# Mutating a minibinder against the ribonuclease VapC

The target was the ribonuclease VapC from Pseudomonadota: MRADAFVDTNILLYAISTAPEEAARKQRAREILAQPDWGLSIQVLQEFYVNATRPPQPAMRHEDAEAAIRQLLLRPVADNNAALLLDALRLKARYQLSYWDAAIVAAAVQLGASVLYSEDLQDGQEIEGVTVVNPFPKA

The starting binder had 66 residues: SMLAFLSDGLQFILLMYVDVFEDDGGGEIAEEMKKELKELFKKHGYTDEEFEEALEEMREEYRRRR

The predicted pose of the binder on its target:
Amino acid sequence: MRADAFVDTNILLYAISTAPEEAARKQRAREILAQPDWGLSIQVLQEFYVNATRPPQPAMRHEDAEAAIRQLLLRPVADNNAALLLDALRLKARYQLSYWDAAIVAAAVQLGASVLYSEDLQDGQEIEGVTVVNPFPKA
Amino acid sequence: SMLAFLSDGLQFILLMYVDVFEDDGGGEIAEEMKKELKELFKKHGYTDEEFEEALEEMREEYRRRR
């Protein structure tokens, strides 16, 4: 499946945040997730699970996180396979990214996304048809 | 409102359900997933009626956010 946009892990995590100082980011994340046109990757789902269930104060029980993931798997999802690994290695070298950042970008490219919503990658960077957009207001 | 009473995690689960199945309506996969979510919400202490109320409120909120 293809998607017009790609969301990285922090978009999902802001959507479940209980921190009062993150309320504006939670609202914005939920607005993005309410659009019909986004996808993600296995890496994003794995990072979401680990962070959402992290002790001592998990945002979600295991069962709740699994239920959310079962729903998210029905969206466009870039698989974590040899082709993604090789694309990530190529992007890492070419754009001087960390491996994990390169894997996120590779996944967005594989889904054919024009936008990658990310707080951590360089806002406005263009990589192989994908534009990084930080959707959150600047400080 | 029933939706606002739920934890953020349960609200997220409802948002994802609506987002995936808004246009599908009563498809077999949607109904199977809904049954699973009712059981999950029951483990949190919510009745089927409370679940349905929260789900409909999420549908309304989802439409406003689009």
């Amino acid at each position: 499946m293809r998607a017009d946009a790609f969301v990285d892990t922090n978009i999902l995590l802001y959507a479940i945040s209980t921190a009062p100082e993150e309320a504006a980011r939670k609202q914005r994340a939920r607005e993005i997730l309410a659009q019909p046109d986004w996808g993600l990757s296995i890496q994003v789902l794995q990072e979401f699970y680990v962070n959402a269930t992290r002790p001592p104060q998990p945002a979600m029980r295991h069962e709740d996180a699994e239920a959310a993931i079962r729903q998210l798997l029905l969206r466009p999802v870039a698989d974590n396979n040899a082709a993604l690994l090789l694309d990530a290695l190529r992007l890492k070298a070419r754009y001087q990214l960390s491996y994990w950042d390169a894997a996120i970008v590779a996944a967005a490219v594989q889904l054919g996304a024009s936008v990658l919503y990310s707080e951590d990658l360089q806002d406005g960077q263009e990589i192989e048809g994908v534009t990084v957009v930080n959707p959150f207001p600047k400080a | 409102s029933m939706l606002a009473f739920l934890s953020d995690g349960l609200q997220f689960i409802l948002l994802m359900y609506v987002d995936v199945f808004e246009d599908d309506g009563g498809g077999e996969i949607a109904e199977e997933m809904k049954k699973e979510l009712k059981e999950l919400f029951k483990k949190h202490g919510y009745t089927d009626e409370e679940f349905e109320e929260a789900l409909e409120e999420m549908r309304e909120e989802y439409r406003r956010r689009r």

The site was largely helical. Hydrophobic target residues such as Ile16, Phe48 and Leu72 were flanked by charged ones, including Lys26, Arg30, Asp64 and Arg75. The binder laid its first helix across this surface, with support from its other two.

Every structure here was predicted, and every verdict on binding was computed from those structures rather than measured. Each design was made from the best so far, the incumbent, and compared with it. Mutations always refer to the binder.

## 1. I13E, Y62G and R66F

Binder Ile13 rested on target Met60, Asp64 and Ala68. Tyr62 hydrogen-bonded to the backbone of target Ala34, and Arg66 touched target Pro36. Predicted target engagement fell sharply with these mutations. No reliable pose emerged. Glutamate may have been repelled by Asp64, while glycine would have removed the tyrosine's contact.

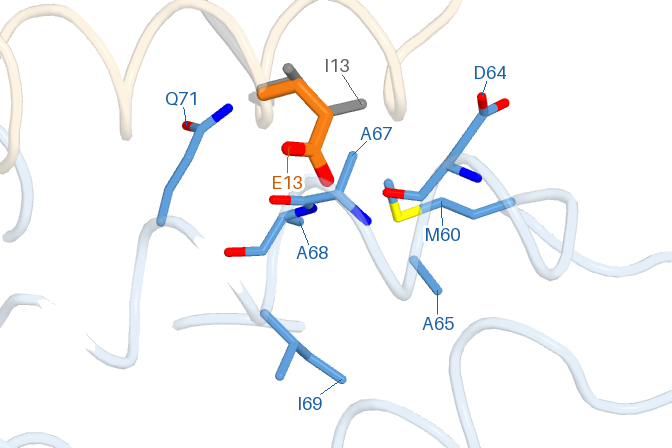
I13E overlaid on the earlier pose near target Met60, Asp64 and Ala68, with the old side chain gray, the new one orange and target residues blue. In every panel, a dashed line is a polar contact in that particular model; the text counts only contacts that most of the models share.

## 2. F12L, I13V and R65M

Binder Phe12 filled a hydrophobic patch including target Ile16, Phe48 and Leu72, next to Ile13 on target Met60, Asp64 and Ala68. Binder Arg65 lay close to the like charge of target Arg30. This design was a predicted improvement and became the incumbent.

Leu12 kept target Ile16 and Phe48, and Val13 sat on target Ala67 and Ala68. Met65 preserved the packing on target Arg30, Glu31 and Ala34 and the backbone hydrogen bond to Gln35. Relief of charge repulsion may have helped, though no mutation was tested alone.

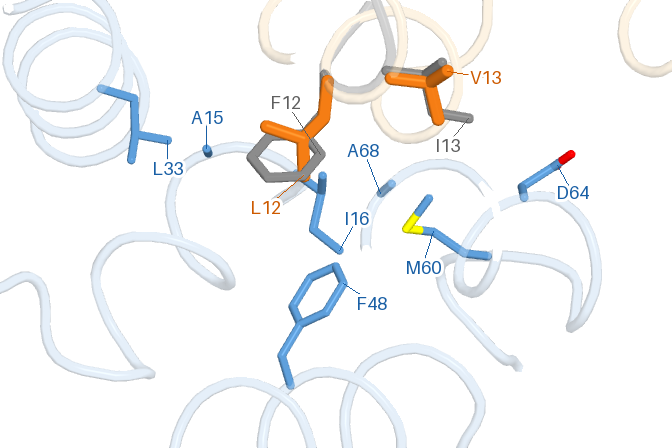
F12L and I13V with target Ile16, Phe48, Met60 and Ala68.

## 3. L10M, Q11D and M33L

Binder Leu10 grazed target Asp64, Gln11 hydrogen-bonded to target Arg30, and Met33 leaned on target Arg70. In the predictions, the variant badly underperformed the incumbent. It could not be placed with confidence. Aspartate might seem a natural partner for arginine, but it is shorter than glutamine and less comfortable mid-helix.

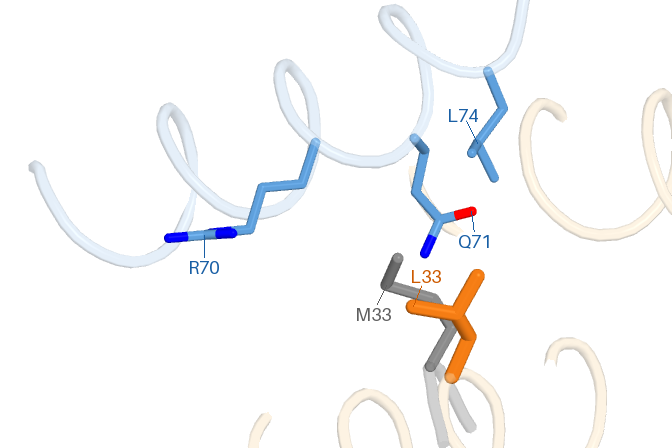
M33L beside target Arg70, Gln71 and Leu74.

## 4. V20A and F21H

Binder Val20 and Phe21 both lay against target Leu74. The two mutations made predicted binding stronger and were carried forward.

Ala20 still reached Leu74, while His21 formed a hydrogen bond to target Gln71. Binder Met33 shifted from target Arg70 to Leu74. The gain may have come from giving the glutamine a polar partner, or from alanine's preference for helices.

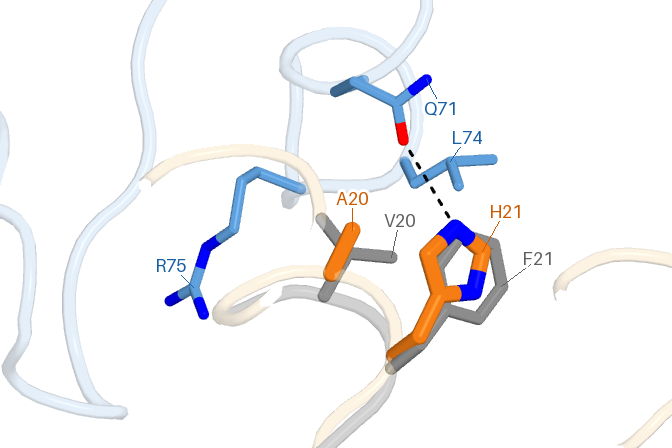
V20A and F21H with target Gln71, Leu74 and Arg75.

## 5. L15A, L40R and Y62R

Binder Leu15 covered target Arg30, Leu40 lay on target Glu63 and Asp64, and Tyr62 held target Ala34. The variant was a far weaker predicted binder than the incumbent.

Ala15 made no lasting contact, and Arg40 only brushed Glu63 despite their opposite charges. Arg62 hydrogen-bonded to the backbone of target Leu33. Binder Asp19 also lost its salt bridge to target Arg75, suggesting a wider loosening of the first helix.

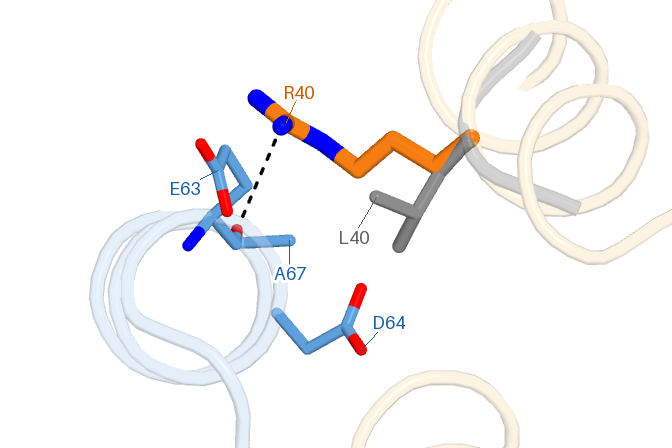
L40R near target Glu63, Asp64 and Ala67.

## 6. Y62P and M65R

Binder Tyr62 and Met65 both contacted target Ala34, with Met65 also covering target Arg30 and Glu31. Modelled engagement was reduced relative to the incumbent. Pro62 lost steady contact, and Arg65 only skimmed target Gln35. Proline probably disturbed the third helix, and arginine brought back a charge that target Arg30 could repel.

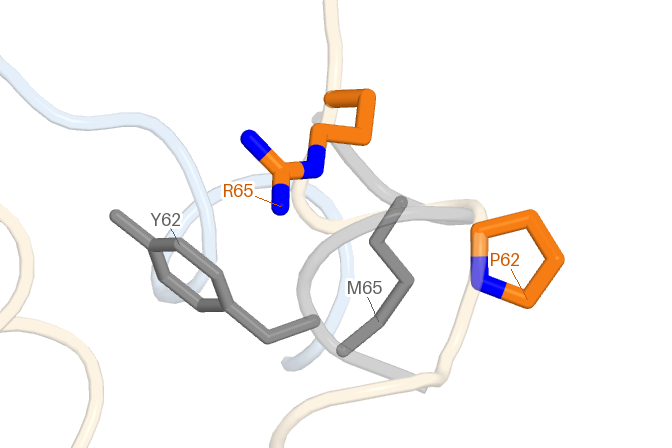
M65R and Y62P, with the old binder overlaid on the new pose and no target residue close enough to draw.

## 7. L12Q and R66E

Binder Leu12 nestled against target Ile16 and Phe48, and the terminal Arg66 touched target Pro36. The prediction was a large regression from the incumbent. No dependable pose was found, plausibly because a polar amide is costly to bury against hydrophobic side chains. The charge reversal at the tail may also have contributed.

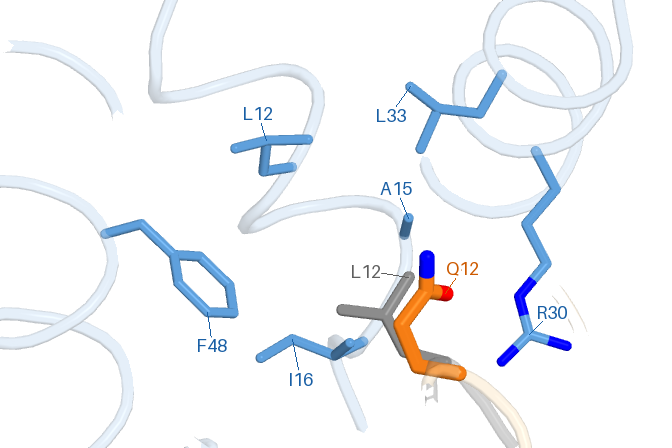
L12Q among target Leu12, Ala15, Ile16 and Phe48.

## 8. L12I and Y17D

Binder Leu12 met target Ile16 and Phe48, while Tyr17 lay against target Gln71. When assessed computationally, the pair fell far short of the incumbent. The binder had no convincing placement. Isoleucine is hydrophobic, but branches nearer the backbone and may have fitted poorly. Aspartate would also have removed the ring that covered Gln71.

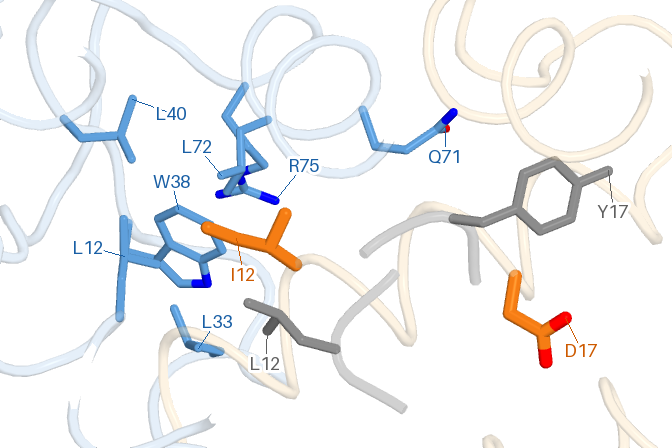
L12I and Y17D overlaid on the earlier pose, with target Leu12, Trp38, Gln71 and Leu72.

## 9. Y17F and M65F

Binder Tyr17 touched target Gln71, and Met65 spanned target Arg30, Glu31 and Ala34. Putting phenylalanine at both positions made predicted binding weaker. Each new ring kept its predecessor's partners, and the backbone hydrogen bond to target Gln35 survived, so the contacts did not explain the decline.

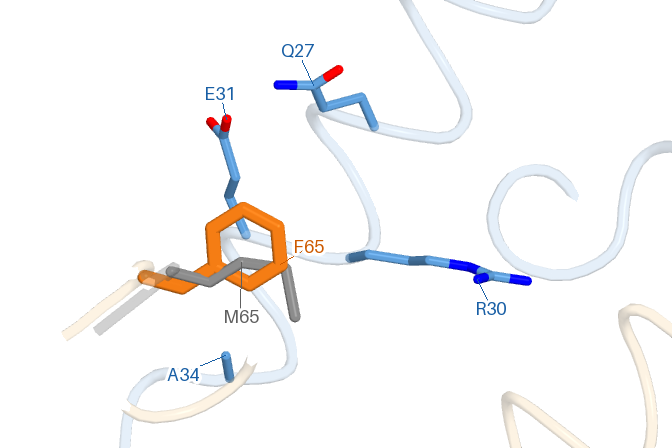
M65F beside target Gln27, Arg30, Glu31 and Ala34.

## 10. L12R and R66H

Binder Leu12 sat on target Ile16 and Phe48, and Arg66 on target Pro36. This variant was expected to bind much more weakly than the incumbent. Its pose was uncertain. The likelier culprit was the long, charged arginine aimed at a hydrophobic patch, although the histidine was not tested separately.

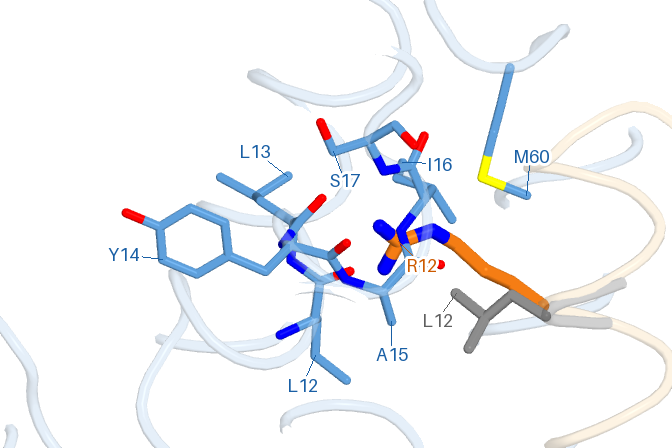
L12R overlaid on the earlier pose near target Leu12, Ala15, Ile16 and Met60.

## 11. L10H, V13I and Y17H

Binder Leu10 lightly touched target Asp64, Val13 rested on target Ala67 and Ala68, and Tyr17 on target Gln71. Computed engagement dropped steeply. No trustworthy complex formed. Isoleucine at position 13 had been compatible with the starting pose, so suspicion fell more on the histidines, which made this helix face more polar.

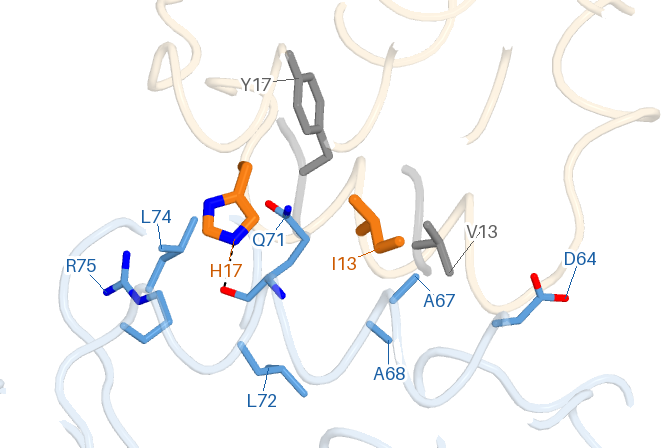
V13I and Y17H with target Ala67, Ala68, Gln71 and Leu72.

## 12. G9A and R66N

Binder Gly9 made glancing contact with target Ile16 and Met60, and Arg66 lay on target Pro36. The design was a predicted step back from the incumbent.

Ala9 packed against Met60, and Asn66 hydrogen-bonded to the backbone of target Ala34, but binder Met65 lost its backbone bond to target Gln35. The new contacts may not have repaid that rearrangement of the tail.

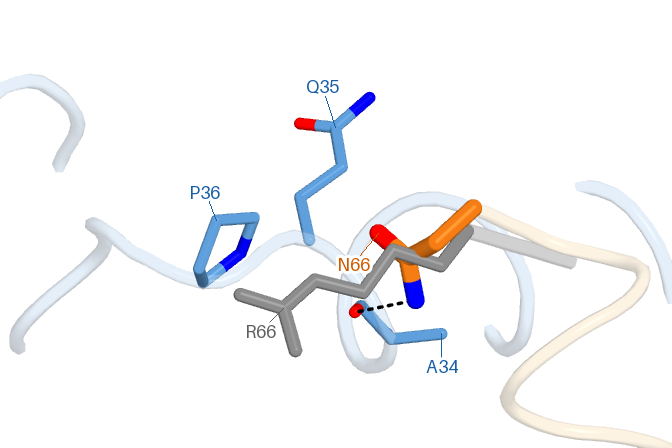
R66N beside target Ala34, Gln35 and Pro36.

## 13. L15Y, L40I and Y62F

Binder Leu15 contacted target Arg30, Leu40 met target Glu63 and Asp64, and Tyr62 bonded to the backbone of target Ala34. The modelled binder performed far below the incumbent. Its position could not be established. Phenylalanine lacks tyrosine's hydrogen-bonding hydroxyl, and a ring at position 15 may have crowded the surface near Arg30.

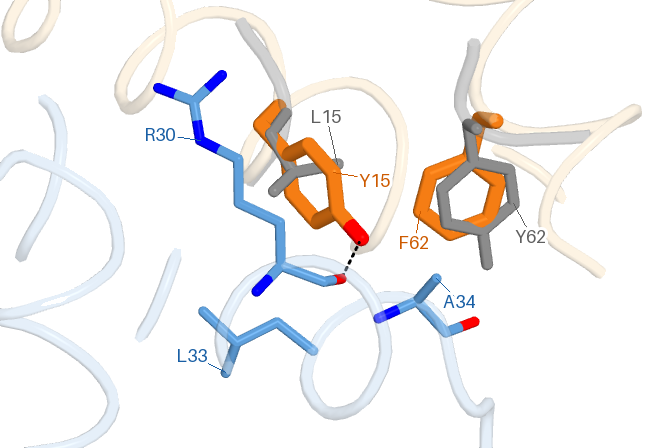
L15Y and Y62F with target Arg30, Leu33 and Ala34.

## 14. G25P and M33D

Binder Gly25 lay in a loop with no regular target contact, and Met33 rested on target Leu74. These mutations made predicted binding stronger, giving a new incumbent.

Asp33 packed against and hydrogen-bonded to target Gln71, which binder Met16 stopped touching. Pro25 stayed off the target. The added hydrogen bond is a plausible cause, but proline may also have helped by stiffening the loop.

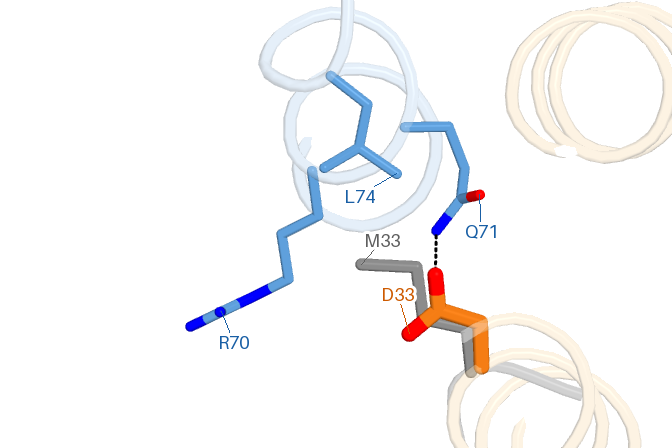
M33D beside target Arg70, Gln71 and Leu74.

## 15. H21I and R66Y

Binder His21 hydrogen-bonded to target Gln71, and Arg66 touched target Pro36. The variant was a weaker predicted binder than the incumbent.

Tyr66 kept the Pro36 contact, but Ile21 found no stable partner. Binder Met16 returned to Gln71 as Asp33 stopped packing there. Loss of the histidine's hydrogen bond was the simplest explanation.

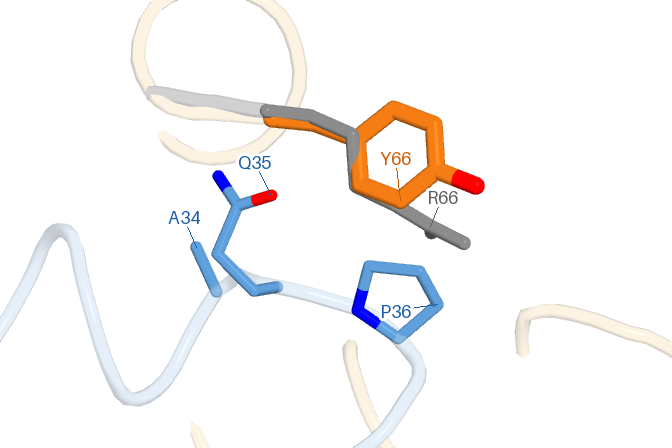
R66Y near target Ala34, Gln35 and Pro36.

## 16. Q11F, V13I and L15W

Binder Gln11 hydrogen-bonded to target Arg30, Leu15 packed on that arginine, and Val13 covered target Ala67 and Ala68. Predicted engagement was greatly reduced.

Phe11 touched Arg30 without the hydrogen bond, and Ile13 additionally reached target Met60 and Asp64. Trp15 moved onto target Ala34, which binder Tyr62 lost entirely, and binder Met16 left target Leu33. The bulky tryptophan may have displaced its neighbors.

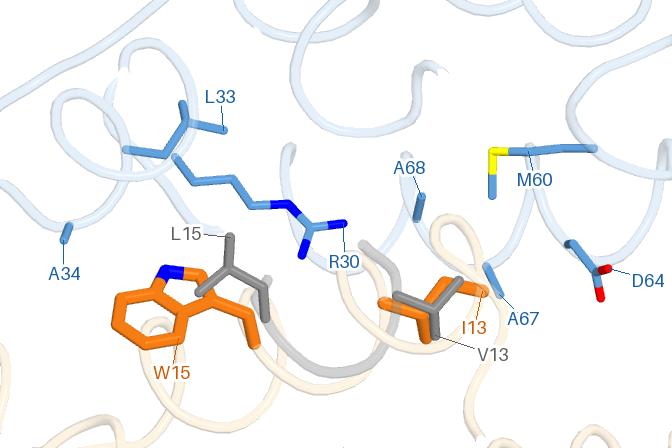
V13I and L15W with target Arg30, Ala34, Ala67 and Ala68.

## 17. L37F and L40H

Binder Leu37 just reached target Ala67, and Leu40 lay on target Glu63. The computed result was a major regression from the incumbent.

Yet Phe37 packed on target Ala67 and Gln71, and His40 added a hydrogen bond to target Asp64. Binder Asp33 and His44 lost their packing on Gln71 and Asp64, respectively. The new rings may have competed with existing partners, though the contacts hardly explained so large a drop.

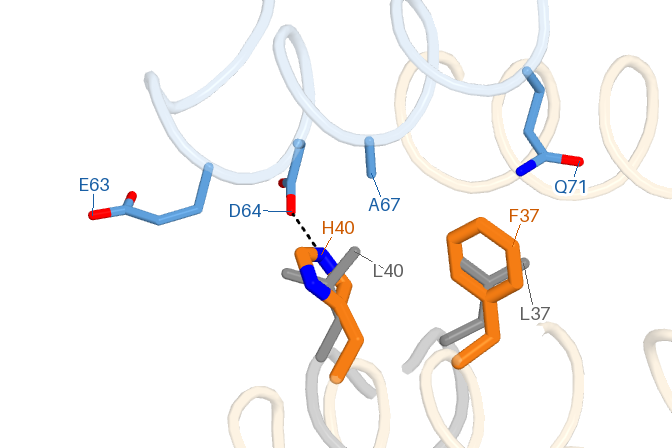
L40H and L37F with target Glu63, Asp64, Ala67 and Gln71.

## 18. D8M and V13Y

Binder Asp8 formed salt bridges with target Lys26 and Arg30, and Val13 faced target Ala67 and Ala68. The variant was predicted to trail the incumbent by a wide margin. It had no well-defined pose. Methionine cannot form those salt bridges, and tyrosine was probably too large for the space over the alanines.

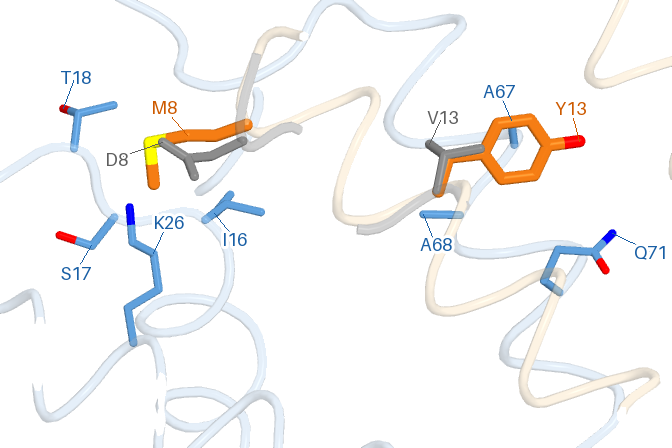
D8M and V13Y overlaid on the earlier pose, with target Ile16, Lys26, Ala67 and Ala68.

## 19. L12K and Y17E

Binder Leu12 contacted target Ile16 and Phe48, and Tyr17 covered target Gln71. The mutations made predicted binding far weaker. No credible pose remained, probably because charges had replaced two packing side chains on the main binding helix.

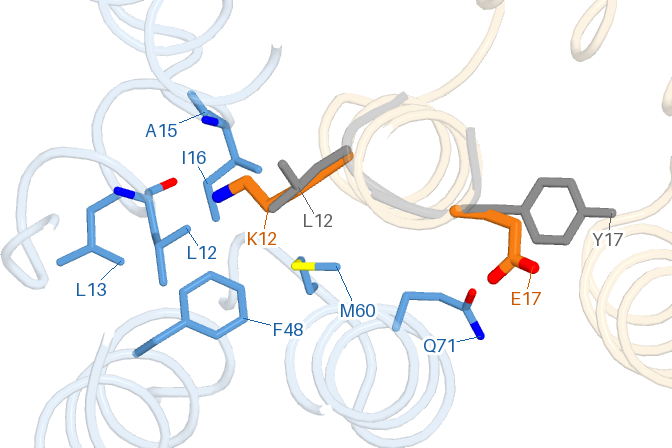
L12K and Y17E overlaid on the earlier pose near target Ile16, Phe48, Met60 and Gln71.

## The best design

Design 14 was the best overall, carrying F12L, I13V, V20A, F21H, G25P, M33D and R65M. Its modelled interface was confident, and its predicted binding was far better than that of the starting binder.

Its sequence was: SMLAFLSDGLQLVLLMYVDAHEDDPGGEIAEEDKKELKELFKKHGYTDEEFEEALEEMREEYRRMR

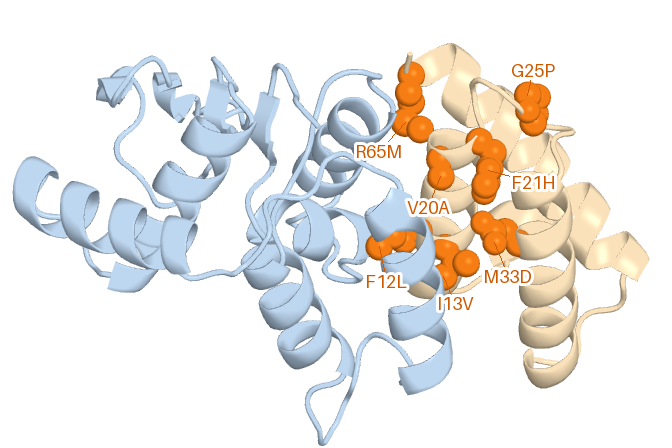
The final complex, with the target pale blue, the binder pale orange and the side chains that differ from the start as orange spheres.

## What this target wants

Because mutations always came in groups, preferences at single positions remain inferences. The predictions favored a hydrophobic center on the binder's first helix: Leu12 against target Ile16 and Phe48, a compact Val13 over target Ala67 and Ala68, and Met16 against target Leu33, Trp38 and Leu72.

Around it, they favored matched partners. Target Arg30 was held by the charge of binder Asp8, a hydrogen bond from Gln11, and uncharged packing from Leu15 and Met65. Target Gln71 was covered by binder Tyr17 and hydrogen-bonded by His21 and Asp33. At the edges, binder Asp19 paired with target Arg75, His44 with target Asp64, and Tyr62 with the backbone of target Ala34.

The predictions disfavored designs with polar, charged or beta-branched residues at binder position 12, acids at 13 or 17, large rings at 13 or 15, or replacements for Leu40 or Tyr62. Extra contacts were a poor guide when they came at the expense of existing ones.